A phenylalanine sits on a helix of Selsp_0892, a UPF0102 protein from Selenomonadaceae, with nonpolar side chains around it and arginines close by. That surface is the target for a 66-residue helical minibinder.

Target sequence: MTTKSFGDRGEDLAAQYLEKRGCRILERQFRAKTGEIDIIAEDRGALLFIEVKTRRPTRFGAPAQAVGYTKQRRIFRTALLYMQKRAIGERFCRFDVLEVLVMGGSYTVNHYENAFEFDGL

Starting binder: MTPRERAREEFEAAFNNVVVQAHRVKDDPSLSYEEKKEVLREALRPVSSMVTPAQAEELIDQLLAA

The two are predicted to dock like this:
């Protein structure tokens, strides 16, 4: 049996969380020249472009859920290419972060909807 | 509506406009390649904080090839 990496395990847990909440997983680890998107899902007609952050809790602070501007820009461009490559027309689209906190034999998922900040629009 | 909510709606509208314009112009025989690029440059202008000019040019070529 092959043991998955810490990050790969977190992404599996994120996908399970989304499915339990009624989301349909469309793709995982979609790659283009512009970057990669961890999970692309559908929720009641909306497309969710999801970054998964896997971490262990620390005793001194809450984990950060933010995605830096460089990563947001890569995900933005990659999402546009996804829409074009899959011939997907206009849809409600959302950019979310799923934070997976792994605690020994258990885990917690924190779902941050609309987690990207679009300054300057 | 809060300023943050308004910005999010404006971003979503701009994102979808790029999608719509890319689909529209990709196979339009009445437009030259440079005309198609100009349409997409205009579509990307409202989200210029998300792409540098060099990134925008590369993205446009990729959208038209996709």
């Amino acid at each position: 049996m092959t043991t998955k990496s810490f990050g790969d395990r977190g992404e599996d847990l994120a996908a399970q969380y989304l499915e339990k909440r009624g989301c349909r997983i469309l793709e995982r680890q979609f790659r283009a020249k512009t970057g990669e998107i961890d999970i692309i899902a559908e929720d009641r007609g909306a497309l969710l472009f999801i970054e998964v952050k896997t971490r262990r809790p620390t005793r001194f602070g809450a984990p950060a859920q933010a995605v830096g501007y460089t990563k947001q820009r890569r995900i933005f461009r990659t999402a546009l290419l996804y829409m074009q490559k899959r011939a997907i027309g206009e849809r409600f689209c959302r950019f979310d972060v799923l934070e997976v906190l792994v605690m020994g034999g258990s885990y917690t998922v924190n779902h941050y909807e609309n987690a990207f900040e679009f300054d300057g629009l | 509506m809060t300023p943050r909510e308004r910005a999010r709606e404006e971003f979503e509208a701009a994102f979808n406009n790029v999608v719509v314009q890319a689909h529209r112009v990709k196979d339009d025989p009445s437009l030259s390649y440079e005309e198609k690029k100009e349409v997409l440059r205009e579509a990307l202008r409202p989200v210029s904080s998300m792409v540098t000019p060099a990134q925008a040019e590369e993205l446009i070529d990729q959208l038209l090839a996709a």

The phenylalanine is the target's F76. The binder's first helix lies across it and its neighbours, while a loop and the third helix run past target R73, R77, L81 and Q84. Each design makes substitutions in the parent sequence, meaning the best one so far. All structures and binding effects here are computed, and none has been measured.

## Design 1: F11Y/L59V

F11Y/L59V is predicted to weaken binding greatly. In the parent sequence, F11 on the first helix nestles among target F76, F95, F118 and L121, and L59 on the third helix rests against target R77 and L81. The variant cannot be placed reliably. A hydroxyl in nonpolar surroundings could be the problem, as could valine's shorter reach.

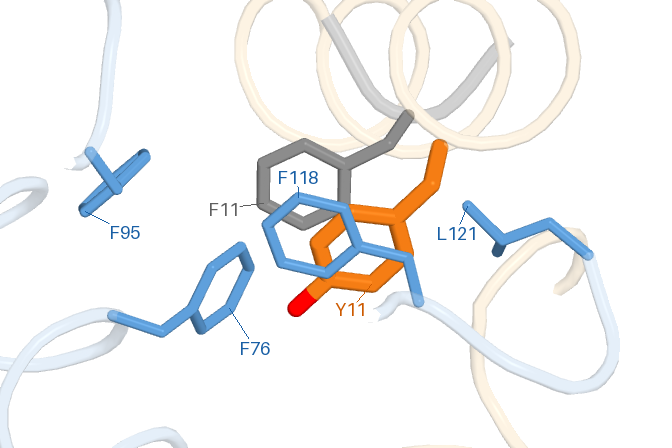
F11Y overlaid on the parent pose, with the old side chain gray, the new one orange and target F76, F95, F118 and L121 blue. In every panel, a dashed line is a polar contact in that particular model; only those that persist from model to model count as bonds in the text.

## Design 2: H23Y

What H23Y does to predicted binding is weaken it sharply. H23, late in the first helix, hydrogen-bonds to target Q84 and the backbone of target I88. Tyrosine leaves no dependable model of the complex, perhaps because its larger ring cannot reproduce histidine's bonding geometry.

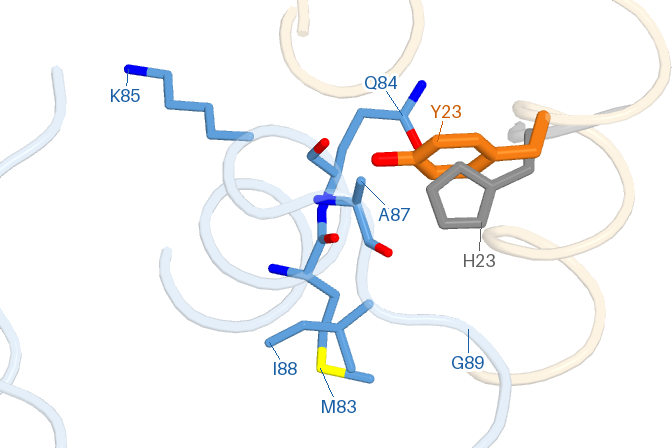
H23Y overlaid on the parent pose, near target Q84, A87 and I88.

## Design 3: Q62L

The Q62L variant is expected to bind better. On the third helix, leucine keeps glutamine's contact with target L81 and also reaches target K33. A nonpolar side chain plausibly suits both that leucine and the lysine's hydrocarbon stem. Although binder Q55 loses its hydrogen bond to target R77, Q62L joins the parent sequence.

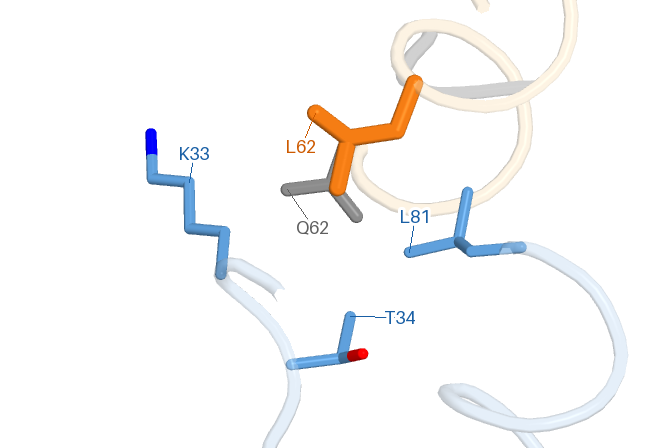
Q62L beside target K33, T34 and L81.

## Design 4: F15V/V19L

Introducing F15V/V19L lowers modelled binding a great deal. From the middle of the first helix, F15 touches target F76, A79, L80, M83, C93 and F95, of which valine keeps only F76. Leucine at binder position 19 retains target M83 and trades G89 for L80 and Q84. The missing ring is the likelier cause, though the substitutions are not tested separately.

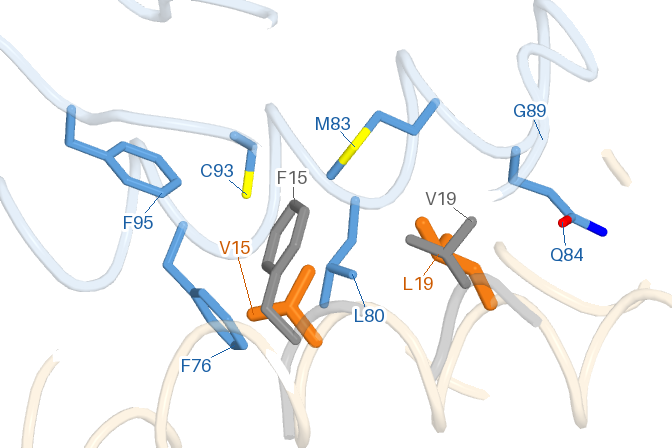
F15V/V19L with target F76, L80, M83, Q84, C93 and F95.

## Design 5: F15L/V19F/L59Y

F15L/V19F/L59Y severely weakens predicted binding, and no trustworthy pose emerges. It shrinks the well-surrounded F15 while adding bulk at V19, next to target M83 and G89, and at L59, next to target R77 and L81. Staying broadly hydrophobic is apparently not enough when the shapes change.

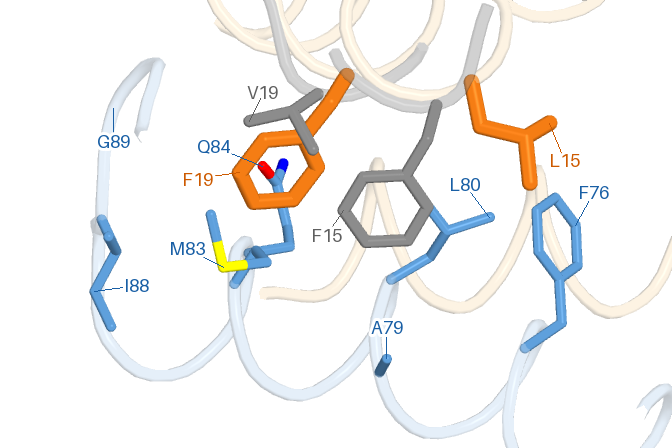
F15L/V19F overlaid on the parent pose, among target F76, L80, M83 and G89.

## Design 6: E12L/A22F

The computed effect of E12L/A22F is stronger binding. On the first helix, E12 only grazes target C93, whereas leucine settles against target F92, a natural partner for a nonpolar chain. F22 lies against target Q84, replacing the hydrogen bond from A22's backbone, and binder H23 loses its own bond to that glutamine. Either substitution could supply the gain, and both are carried forward.

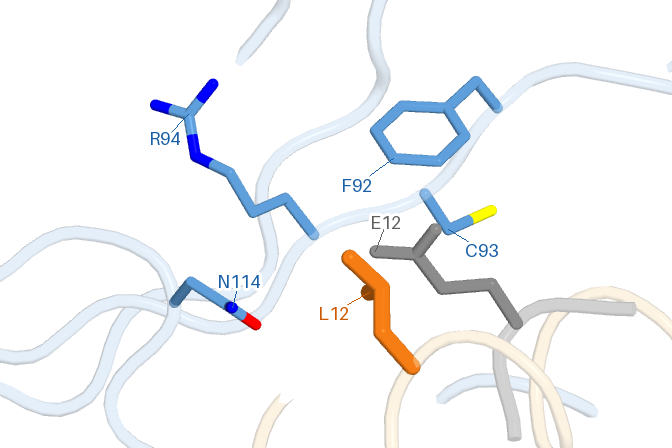
E12L near target F92, C93 and N114.

## Design 7: L63F

The L63F variant is predicted to bind worse. L63 on the third helix fits against target L80, L81 and Q84. Phenylalanine contacts only the glutamine, including a hydrogen bond from the binder backbone, which suggests that the rigid ring cannot settle beside the target's leucines.

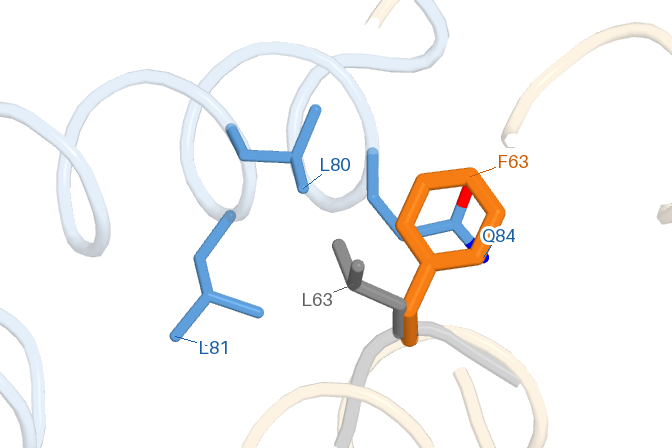
L63F with target L80, L81 and Q84.

## Design 8: L12Q/F15R

Introducing L12Q/F15R lowers predicted binding steeply. The binder shifts, with Q12 hydrogen-bonding to the target backbone at C93, and R15 doing so at G89 and R91. The old ring's contacts with target F49, F76, A79 and F95 disappear. New polar bonds seem a poor exchange for that nonpolar packing.

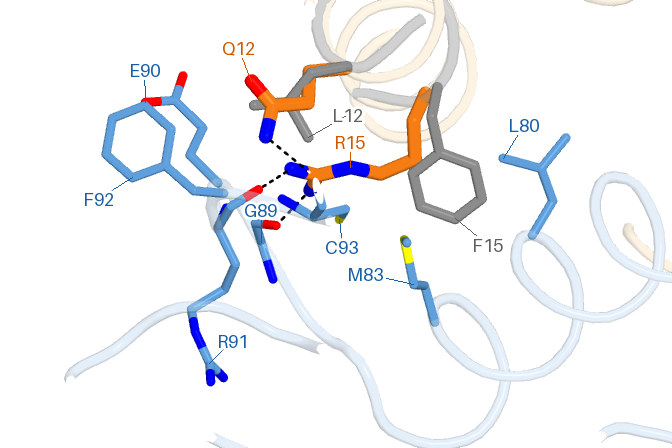
L12Q/F15R with the old binder overlaid on the new pose, near target G89, R91, F92 and C93.

## Design 9: E9P/E10A/L44D

E9P/E10A/L44D is expected to weaken binding considerably. D44 on the second helix gains a salt bridge to target R77, where leucine only brushed target F76. On the first helix, A10 mostly lets go of target F118, and P9 makes no lasting contact. Proline may disturb that helix, and aspartate may sit badly in a leucine's place, but the contacts cannot establish either.

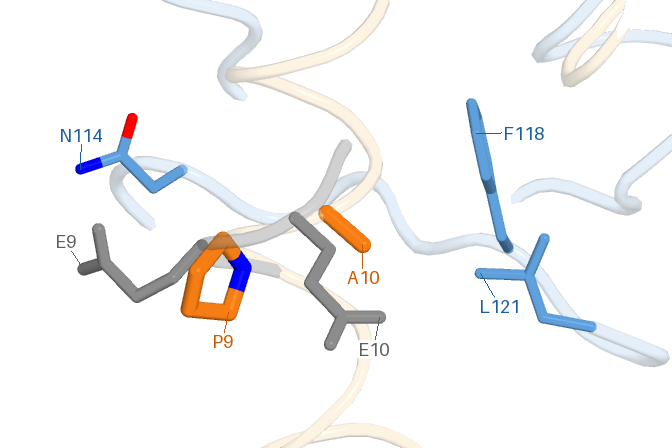
E9P/E10A with target N114, F118 and L121.

## Design 10: R4D/L12V

What R4D/L12V does to modelled binding is leave it about as it is. Early in the first helix, R4's salt bridge with target E117 gives way to neighbouring negative charges. V12 keeps target F92 and adds N114. Either the bridge matters little or the changes offset each other, and the parent sequence stays.

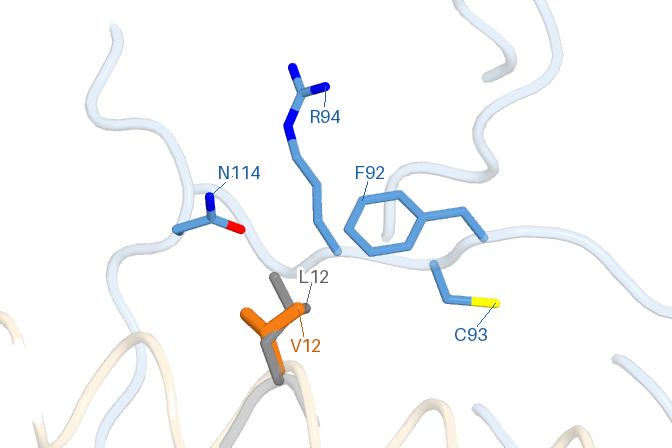
L12V beside target F92 and N114.

## Design 11: P3Y/E9H/V18K

The P3Y/E9H/V18K variant binds far worse in the prediction, with no reliable placement. P3 and E9 have little contact to lose, but V18, further along the first helix, leans on target L80. Putting a charge against that leucine is a plausible culprit.

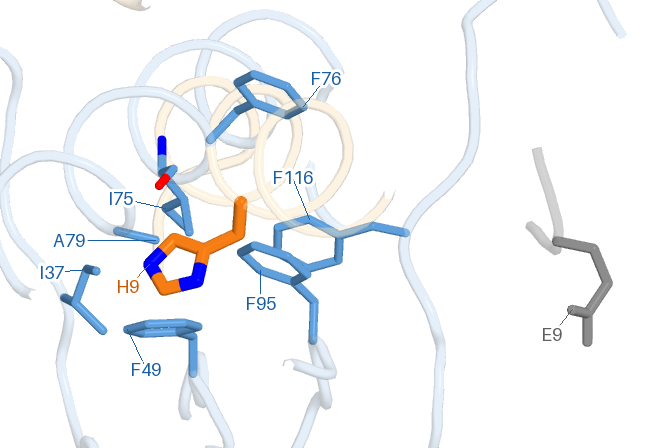
E9H with the variant overlaid on the parent pose, and target F49, F76, F95 and F116 drawn.

## Design 12: H23R

Introducing H23R is expected to lower binding. In the current parent sequence, histidine hydrogen-bonds to the backbone of the target loop at I88 and E90. Arginine instead bonds to the backbone of target M83 and touches A87. Taken with H23Y, this suggests that the compact histidine fits the loop better than longer side chains do.

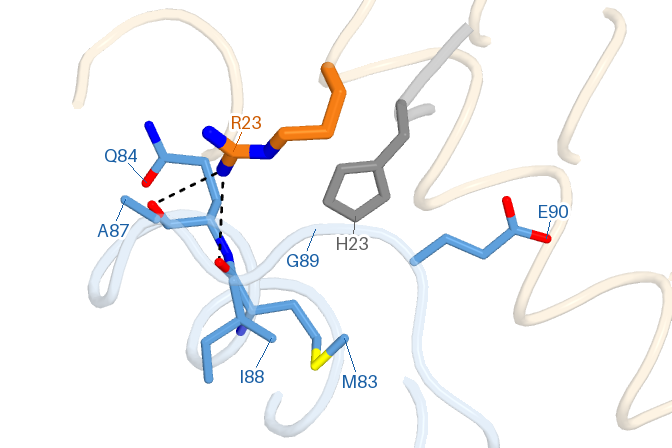
H23R among target M83, A87, I88 and E90.

## Design 13: F11N/V18Y

F11N/V18Y greatly weakens computed binding. N11 hydrogen-bonds to the backbone of target E117 and still meets F118, but it gives up target F76, F95 and F116. Y18 touches target L80, as valine does, so withdrawal from the aromatic cluster looks like the main cost.

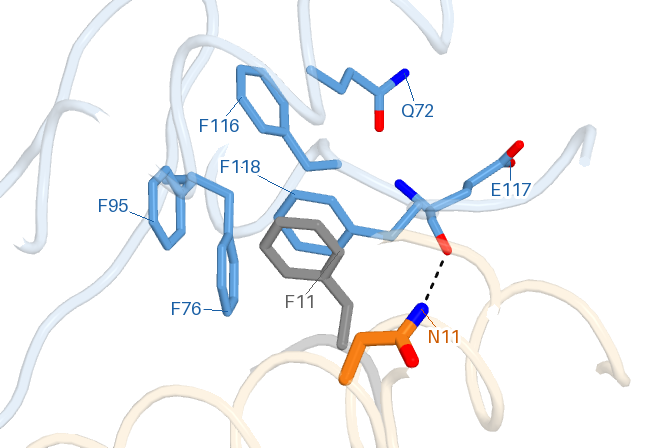
F11N with target F76, F95, F116, E117 and F118.

## Design 14: R4N/N16K

The predicted effect of R4N/N16K is weaker binding. N4 forfeits the salt bridge to target E117. Midway along the first helix, K16 forms one with target E90, but abandons asparagine's contact with target F92 and its hydrogen bond to the C93 backbone. A charge pair may not make up for that close fit.

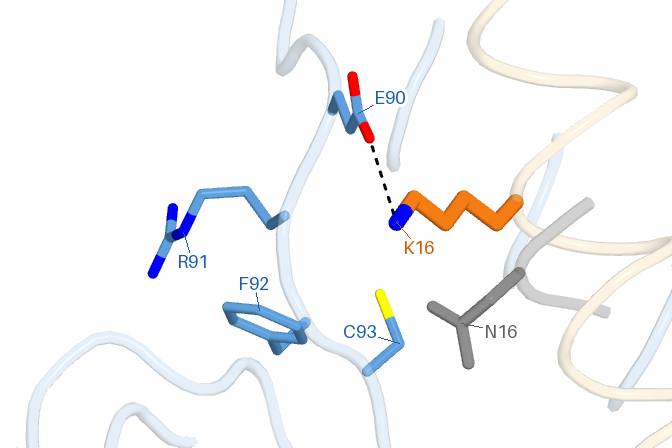
N16K beside target E90, R91, F92 and C93.

## Design 15: F11Y/M50S/L59I

The F11Y/M50S/L59I variant is modelled as binding far worse. Y11 keeps its aromatic neighbours and hydrogen-bonds to the backbone of target Q72, while I59 retains target R77 and L81. In the binder's loop, S50 loses target Q72 but bonds through its backbone to target R73. These modest changes do not explain so large a drop, though both designs containing F11Y fare badly, each also altering L59.

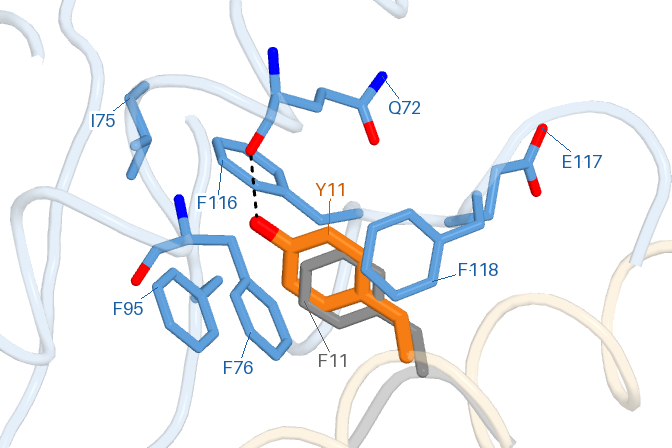
F11Y among target Q72, F76, F95 and F118.

## Design 16: A66L

Introducing A66L lowers predicted binding. The binder's terminal alanine has no persistent contact in the parent sequence, while leucine meets target Q84 and K85 and hydrogen-bonds to the former through its backbone. The added contacts leave the decline unexplained.

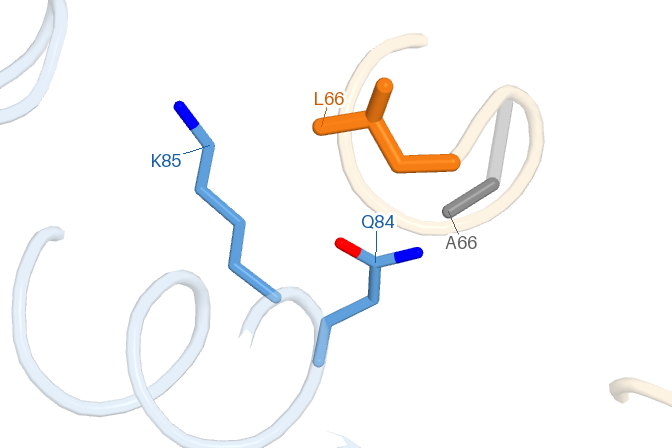
A66L next to target Q84 and K85.

## Design 17: F22A/S49Y/Q55E

F22A/S49Y/Q55E is predicted to strengthen binding. On the third helix, Q55 scarcely reaches target R77, but glutamate forms salt bridges with both R73 and R77. In the loop, Y49 touches target G120, and its backbone hydrogen bond moves from target R73 to Y69. The restored A22 again bonds through its backbone to target Q84. Charge pairing is an appealing explanation, though it is not isolated, and all three substitutions enter the parent sequence.

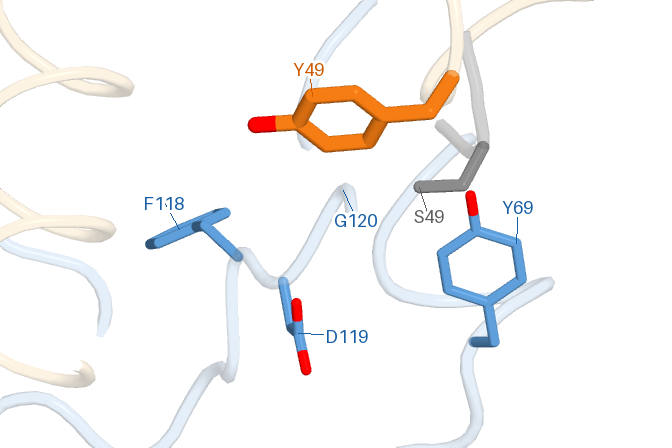
S49Y with target Y69, F118 and G120.

## Design 18: N16H/V51D/E55Y

What N16H/V51D/E55Y does to computed binding is weaken it. H16 preserves the hydrogen bond to the backbone of target R91. Y55 drops the salt bridges to target R73 and R77, and D51 in the loop takes them over at the expense of valine's contact with target F76. The charge may be better placed where it displaces no nonpolar packing.

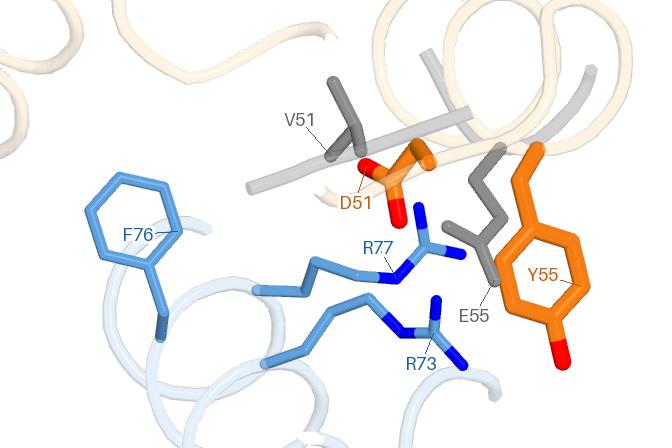
V51D/E55Y beside target R73, F76 and R77.

## What this target wants

The best sequence overall is design 17, which carries E12L/S49Y/Q55E/Q62L relative to the start and is predicted to bind far better than it.

Final binder: MTPRERAREEFLAAFNNVVVQAHRVKDDPSLSYEEKKEVLREALRPVSYMVTPAEAEELIDLLLAA

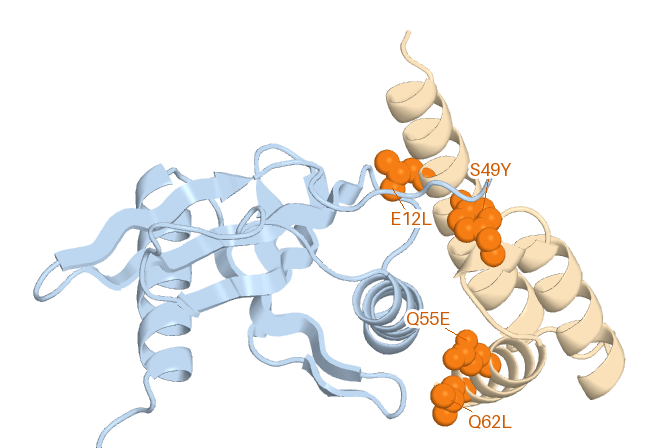
The final complex, with the target pale blue, the binder pale orange and side chains changed from the start as orange spheres.

The predictions favor a nonpolar centre, with binder F11 and F15 against target F76 and F95. Every design replacing either falls sharply, although each includes other substitutions. Around them, they favor aliphatic side chains: V18 and V19 by target L80 and M83, V51 by target F76, and L59, L62 and L63 around target L81. Leucine at 62 is the only gain shown on its own. Binder position 12 appears to suit leucine or valine.

At the edges, the favored polar groups are H23 and N16, which hydrogen-bond to the target's loop backbone, and E55, facing target R73 and R77. The predictions argue against smaller or more polar residues in the centre, proline within the first helix, and extra bulk at binder positions 23, 63 and 66. Designs that gain a hydrogen bond or salt bridge while surrendering packing on target F76 are repeatedly predicted to bind worse.